A tyrosine on one of the target's helices sits at the heart of this binding site, flanked by small polar residues and arginines, with a loop and a short strand nearby. The target is a PadR family transcriptional regulator from Gemmatimonadota, possibly one domain of it, and the binder is an 89-residue helical minibinder. All structures and outcomes described here are computed predictions, not measurements.

Target sequence: MASATPDPASHVPLSDLAFHILLALGAGAQHGYAMGKEIERRSGGRLSPATGSLYQALRRLHRDGLIEEAHRGRILPGTDSRRQYFKLTRFGKEVFQLEASRLQALLLAARDIGLVPDLA

Starting binder: SLSEIAAAFRRFLLRHVDDPESVDRIMSLADEAAAFLSDDDEDGADAIFKELFRLFKSNAKKKDISEEDKEEFQDLLFKFLMKKGDEDE

Backbone model:
């Protein structure tokens, strides 16, 4: 039987919210409120996660080992906020890459039957 | 640590709320809320964030809460609940 973080395939498919969280963290460590704003912007407003939904998604991803805490070495100027930053773990990157491959295969299948244009 | 996170949250609240009893109540409710949340209770989590922000806003020194202050409140509460709820740390 595999370890506590055994098989990336057990976490695929990702929910829309989980996918967007991991995508936002791919560019670097980020805190929760900023993630919510980025998700809303990137989805064109289609995903506007409530604060509680975002909290629970982050908690689940953290428990499952896909993300971990990241700390900045200093407090940002003008604030005394000790914001909770997150970053992808190696396992989280593996899960995301597997999910991305799954989605790419689906897009290619859709292209092959003429439902989407050719990918350049 | 949780104690450092709680201290930062309390300091933020004291900057914006005159009444120390209100600060204590917000902190106490956040602490109690952490004990009752489950991973699958998104409605409950959202209600807690909304209620605690409502208490903060209704007791704030200023009538209007800036977007930056709202962000800081949410981030500090986020951090407190995450750390309090994390039994593996």
């Amino acid at each position: 039987m595999a370890s506590a973080t055994p098989d990336p395939a057990s976490h695929v498919p990702l929910s829309d919210l989980a996918f967007h969280i991991l995508l936002a963290l791919g560019a670097g460590a980020q805190h929760g409120y900023a993630m919510g704003k980025e998700i809303e912007r990137r989805s064109g407003g289609r995903l506007s996660p409530a604060t509680g939904s975002l909290y629970q998604a982050l908690r689940r991803l953290h428990r499952d080992g896909l993300i971990e805490e990241a700390h900045r070495g200093r407090i940002l100027p003008g604030t005394d906020s000790r914001r909770q930053y997150f970053k992808l773990t190696r396992f989280g990157k593996e899960v995301f890459q597997l999910e991305a491959s799954r989605l790419q295969a689906l897009l290619l299948a859709a292209r092959d039957i003429g439902l989407v244009p050719d990918l350049a | 640590s949780l104690s450092e996170i709680a201290a930062a949250f309390r300091r933020f609240l004291l900057r914006h709320v005159d009444d120390p009893e209100s600060v204590d109540r917000i902190m106490s409710l956040a602490d109690e809320a952490a004990a009752f949340l489950s991973d699958d209770d998104e409605d409950g989590a959202d209600a807690i964030f909304k209620e605690l922000f409502r208490l903060f806003k209704s007791n704030a020194k200023k009538k209007d809460i800036s977007e930056e202050d709202k962000e800081e409140f949410q981030d500090l509460l986020f951090k407190f609940l995450m750390k309090k709820g994390d039994e593996d740390e």

In the starting model, Phe49 on the binder's third helix and Phe78, Leu81 and Met82 on its fourth gather around that tyrosine, the target's Tyr55. Earlier residues of the fourth helix meet the target's Tyr33 and Arg83, while an acidic stretch leading into the third helix faces its Gln56 and Arg60.

The first candidate swaps binder Asp41 to Phe, and predicted affinity is about the same. This loop residue hydrogen-bonds to the target's Gln56 through its backbone, whereas Phe41 only grazes it. The aromatic ring appears to find no surface to settle against, and the starting design stays.

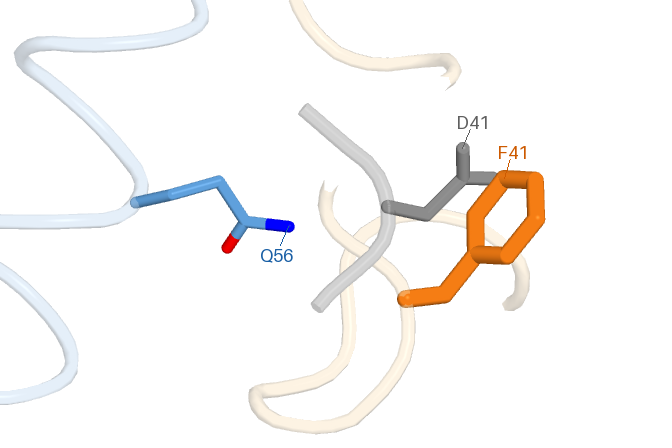
Asp41 to Phe beside target Gln56, with the old side chain in gray, the new one in orange and target residues in blue. Here and below, any dashes link polar atoms that lie close in one sampled model; the text follows the consensus of the predictions, so the two can differ.

Swapping binder Asp41 to Asn also leaves the prediction essentially unchanged. The backbone bond to the target's Gln56 again fades to a glancing contact, and binder Asp39 loses its salt bridge to target Arg59. Acid, amide and aromatic all fare alike, suggesting that position 41 contributes little.

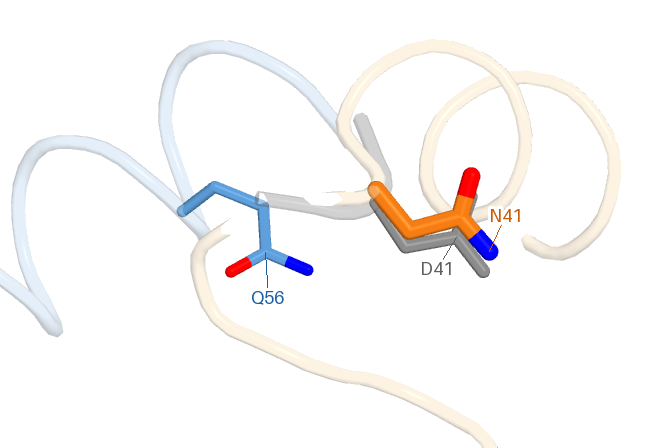
Asp41 to Asn, shown with target Gln56.

A candidate pairing Asp75 to Leu with Glu89 to Ala is predicted to bind more weakly. Binder Asp75 forms a salt bridge with the target's Arg83 and hydrogen bonds with its His31 and the backbone of its Tyr33, none of which a leucine side chain can make. Glu89, at the binder's tail, has no stable contact. Position 75 is thus the likelier cause, but the swaps are not separated and the new complex cannot be modelled reliably.

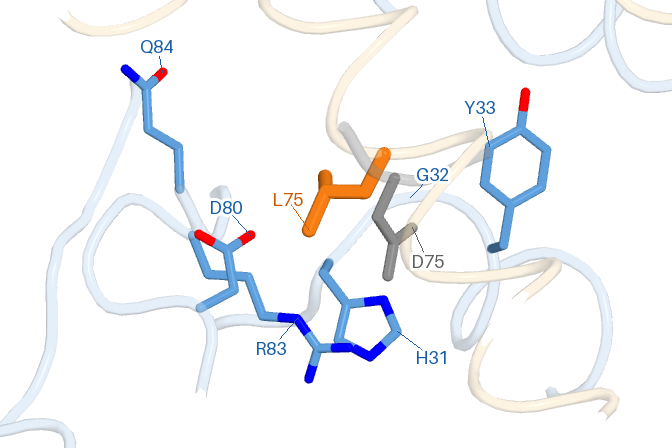
Asp75 to Leu among target His31, Tyr33, Arg83 and their neighbors.

With binder Glu42 to Ala and Lys79 to Glu, the design ranks about level in the prediction. Ala42 gives up the glutamate's hydrogen bond to target Ser53 and salt bridge to target Arg60. On the fourth helix, Lys79 bonds to the backbone of the target's Arg82, and Glu79 bonds to that of its Gln84 instead. These polar contacts may be dispensable, or the effects may cancel; neither swap is kept.

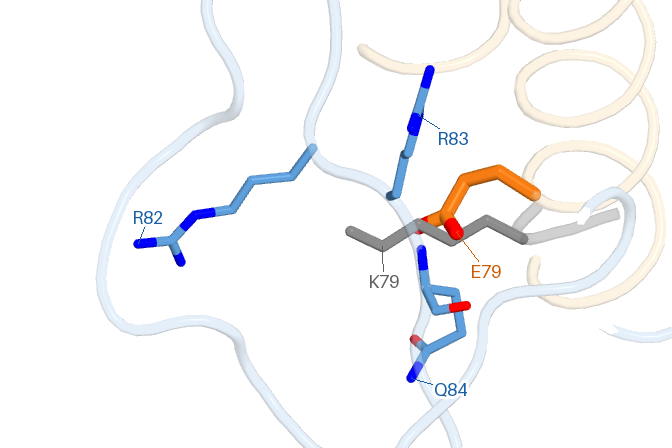
Lys79 to Glu next to target Arg82, Arg83 and Gln84.

Binder Gln74 to Lys together with Leu81 to Ile comes out far behind in the prediction. Gln74 rests against the target's Tyr33, while Leu81 lies against its Tyr55 and hydrogen-bonds to it through the backbone. Lysine adds positive charge near an arginine-rich surface, and the branching of isoleucine may fit the helix and the ring less well. With no dependable model of this complex, either explanation remains conjecture.

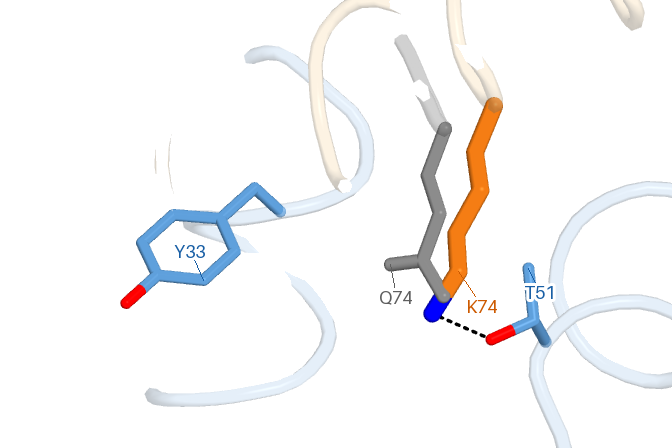
Gln74 to Lys, with target Tyr33 and Thr51.

The swap of binder Asp46 to Asn is predicted to bind more tightly. From the third helix, Asp46 touches the target's Ala50 and bonds to the backbone of its Gly52. Asn46 keeps that bond, fits against Gly52 and adds bonds to the backbone and side chain of target Ser53. An amide can both donate and accept hydrogen bonds and is easier to bury than a charge, which plausibly suits this uncharged patch. Although binder Glu42 loses its salt bridge to target Arg60, this becomes the best design so far.

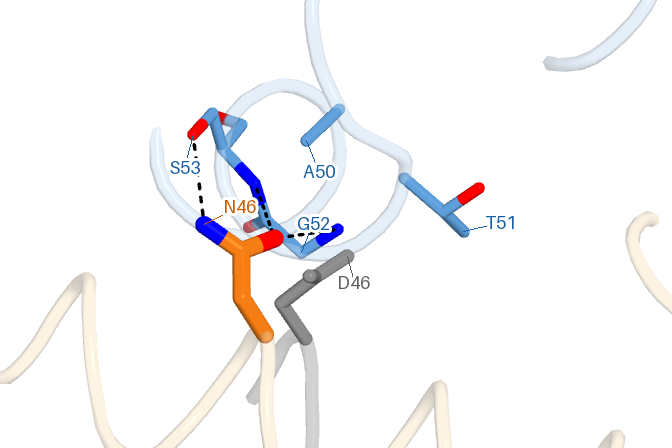
Asn46 in place of Asp46, facing target Ala50 through Ser53.

Combining binder Gln74 to Phe with Met82 to Tyr makes no appreciable difference to predicted affinity. Phe74 trades a hydrogen bond to the target's Thr51 for packing against both Thr51 and Tyr33. Tyr82 keeps the methionine's contacts with target Tyr55, Arg59, His62 and Phe86 and adds a hydrogen bond to His62, but binder Phe78 slips off target Leu54. Gains and losses may balance, and the pair is not carried forward.

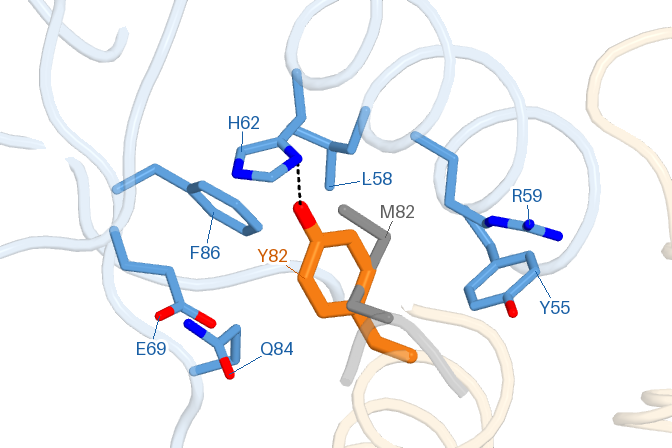
Met82 to Tyr amid target Tyr55, Arg59, His62 and Phe86.

Predicted affinity is much lower for a candidate carrying binder Leu37 to Thr and Phe49 to Gln. Both original residues lie against the target's Tyr55, and Phe49 also covers its Thr51 and Gly52. Smaller, more polar side chains probably strip away this hydrophobic cover and may loosen the binder's own fold. No reliable bound arrangement emerges, and the loss cannot be assigned to one swap.

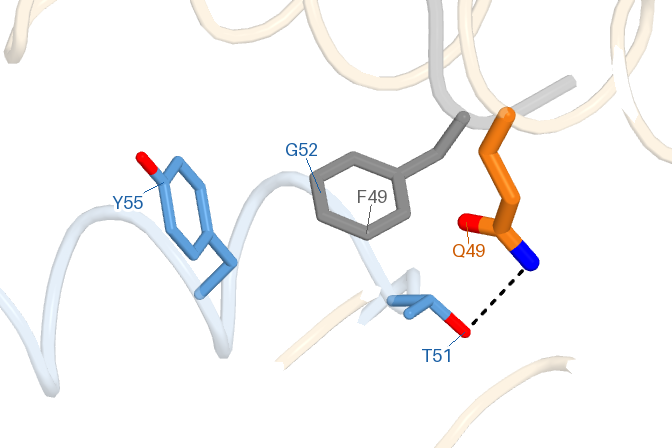
Phe49 to Gln opposite target Thr51, Gly52 and Tyr55.

Binder Asp40 to Glu with Glu71 to Ser comes out ahead in the prediction. Loop position 40 only brushes the target's Gln56 before and after. On the fourth helix, Glu71 bonds to target His31 and forms a salt bridge with target Arg83; Ser71 instead hydrogen-bonds to Arg83 through both its side chain and backbone, while still touching target Tyr33. Binder Glu68 takes over the salt bridge, and binder Asp86 no longer sits near the like-charged target Glu69. The contacts point toward Ser71 without proving its role, and both swaps enter the best design so far.

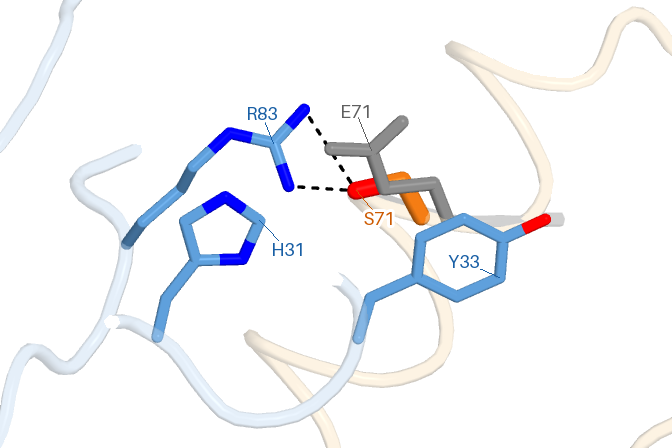
Glu71 to Ser near target His31, Tyr33 and Arg83.

On its own, binder Met82 to Tyr ranks worse in the prediction. The tyrosine again bonds to the target's His62, but it exchanges packing on Tyr55 for packing on Arg59, and binder Phe78 leaves target Thr51 and Leu54. The rigid ring seems to disturb a cluster that flexible methionine fits, so Met82 stays.

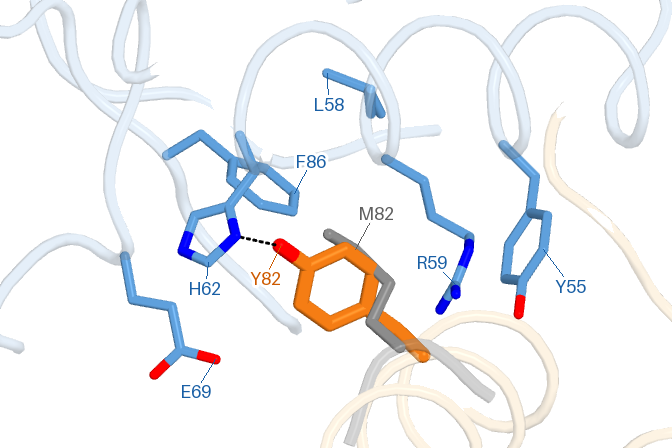
Met82 to Tyr, with target Tyr55, Arg59, His62 and Phe86 around it.

Predicted affinity is higher when binder Glu72 to Ile accompanies Lys79 to Gln. Glu72 hardly reaches the target's loop, whereas Ile72 packs against the target's Leu76, a natural hydrophobic partner. Gln79 keeps the lysine's contact with target Gln84 and restores a hydrogen bond to the backbone of target Arg82, without placing positive charge beside arginines. Binder Asp75 shifts from its bonds with target His31 and Arg83 to the backbone of Gln84. Either swap could account for the gain, and both join the best design so far.

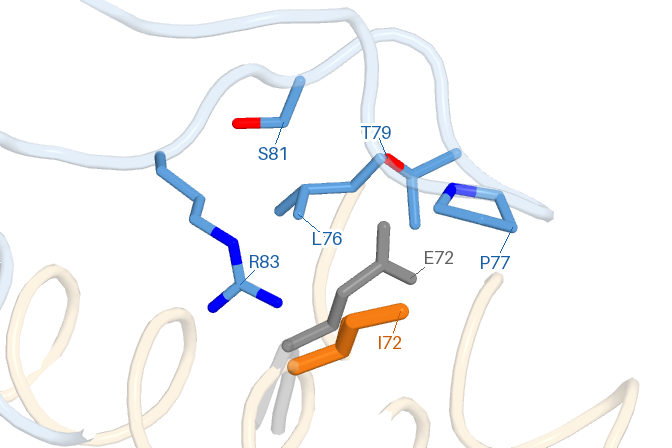
Glu72 to Ile beside the target loop carrying Leu76, Thr79 and Arg83.

Binder Phe49 to Tyr is predicted to bind about as tightly as the best design so far. The new ring covers the same target residues, Thr51, Gly52 and Tyr55, and its hydroxyl finds no partner on the target. Binder Phe78 moves from target Thr51 and Leu54 toward Phe86 without evident cost. The aromatic ring appears to be what matters, and Phe49 is retained.

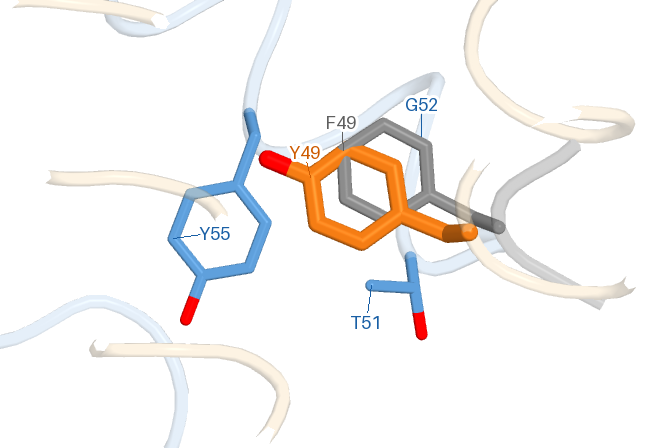
Phe49 to Tyr against target Thr51, Gly52 and Tyr55.

The candidate with binder Glu67 to Asp and Asp75 to Ser falls behind in the prediction. Both shorter side chains preserve the earlier contacts, Asp67 bonding to the target's Tyr33 and Ser75 to the backbone of its Gln84, so the direct contacts do not explain the result. Nearby, binder Ile72 loses target Leu76 and binder Ser71 loses its backbone bond to target Arg83. Removing an acid beside that arginine may also contribute.

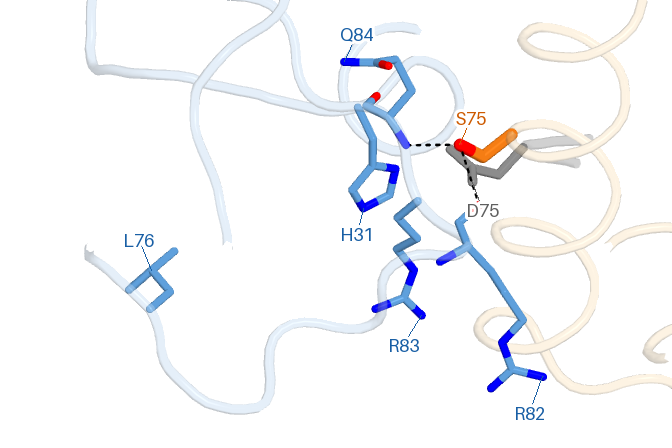
Asp75 to Ser, shown with target Arg82, Arg83 and Gln84.

For binder Glu42 to Asn, predicted affinity holds steady. The shorter amide gives up the hydrogen bond and packing with the target's Ser53 and barely reaches the surface. Like the earlier alanine, it suggests that this position is tolerant, though Glu42 stays.

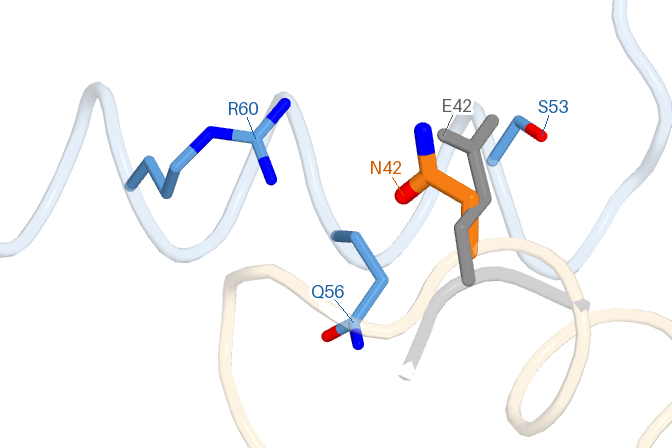
Glu42 to Asn near target Ser53, Gln56 and Arg60.

Applied to the current best design, binder Gln74 to Phe with Met82 to Tyr is predicted to bind more weakly. Phe74 touches the same target residues as the glutamine, Tyr33 and Thr51. Tyr82 loses the methionine's contacts with target Tyr55 and Phe86, and binder Phe78 withdraws from target Leu54 and Leu58. Across the Tyr82 candidates, the ranking holds only where this residue still touches Tyr55, which suggests that this contact matters.

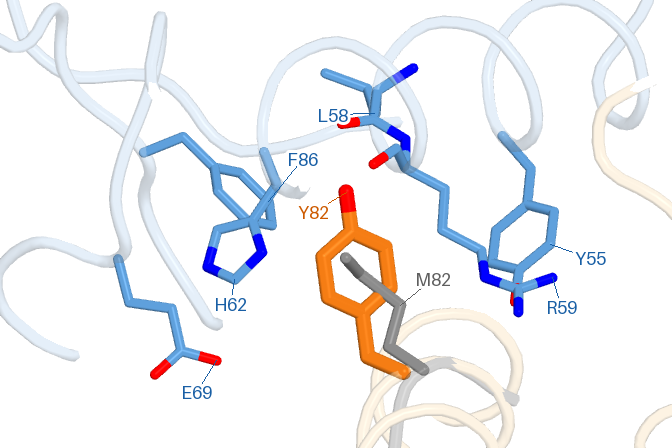
Met82 to Tyr in the target patch formed by Tyr55, Leu58, Arg59, His62 and Phe86.

Returning binder Ser71 to Glu ranks worse in the prediction. Glutamate regains a salt bridge with the target's Arg83 but loses the serine's side-chain and backbone hydrogen bonds to it, and binder Asp86 again approaches target Glu69. This single swap shows that serine is favored here, perhaps because its small size lets the helix sit closer to the arginine.

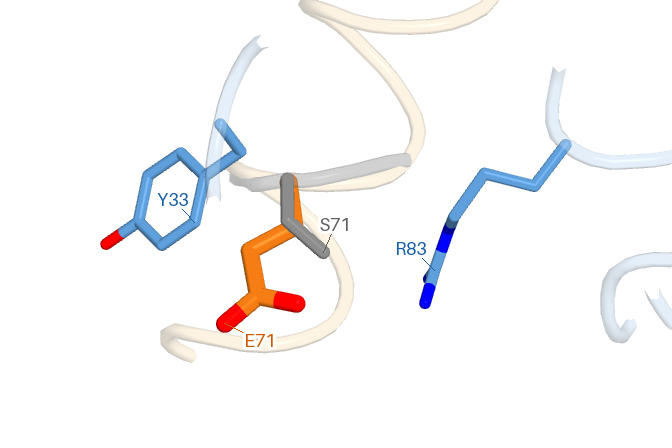
Ser71 to Glu, with target Tyr33 and Arg83.

The best design overall carries Asp40 to Glu, Asp46 to Asn, Glu71 to Ser, Glu72 to Ile and Lys79 to Gln. It ranks far better than the start in the prediction, with a confidently modelled interface.

Final binder: SLSEIAAAFRRFLLRHVDDPESVDRIMSLADEAAAFLSDEDEDGANAIFKELFRLFKSNAKKKDISEEDKSIFQDLLFQFLMKKGDEDE

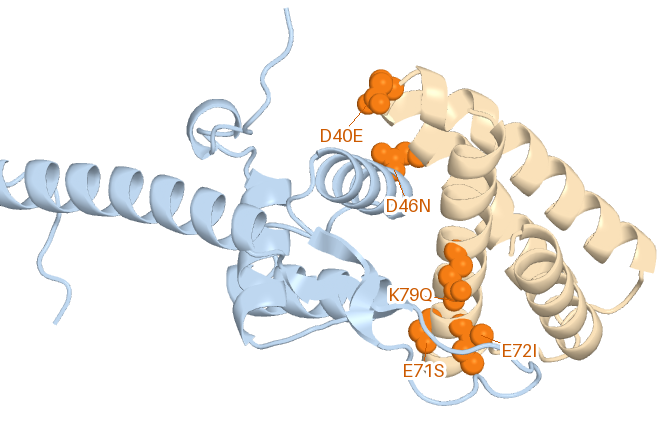
The final complex, with the target in pale blue, the binder in pale orange and side chains that differ from the start as orange spheres.

The predictions favor a hydrophobic cluster around the target's Tyr55, built from binder Leu37, Phe49, Phe78, Leu81 and Met82. Position 49 accepts either Phe or Tyr, while position 82 does better with flexible methionine than with tyrosine. Around this cluster they favor compact, neutral hydrogen-bonding residues, namely Asn46 against the target's Gly52 and Ser53, and Ser71 against its Arg83.

On evidence from paired swaps only, the predictions also favor hydrophobic Ile72 against target Leu76, neutral Gln79 beside target Arg82, and keeping Asp75 near target Arg83. Binder positions 41 and 42 appear tolerant. They disfavor Glu at 71 and Tyr at 82, and most strongly the combinations of polar residues at 37 and 49, or Lys74 with Ile81, both of which alter the packing around the target's Tyr55.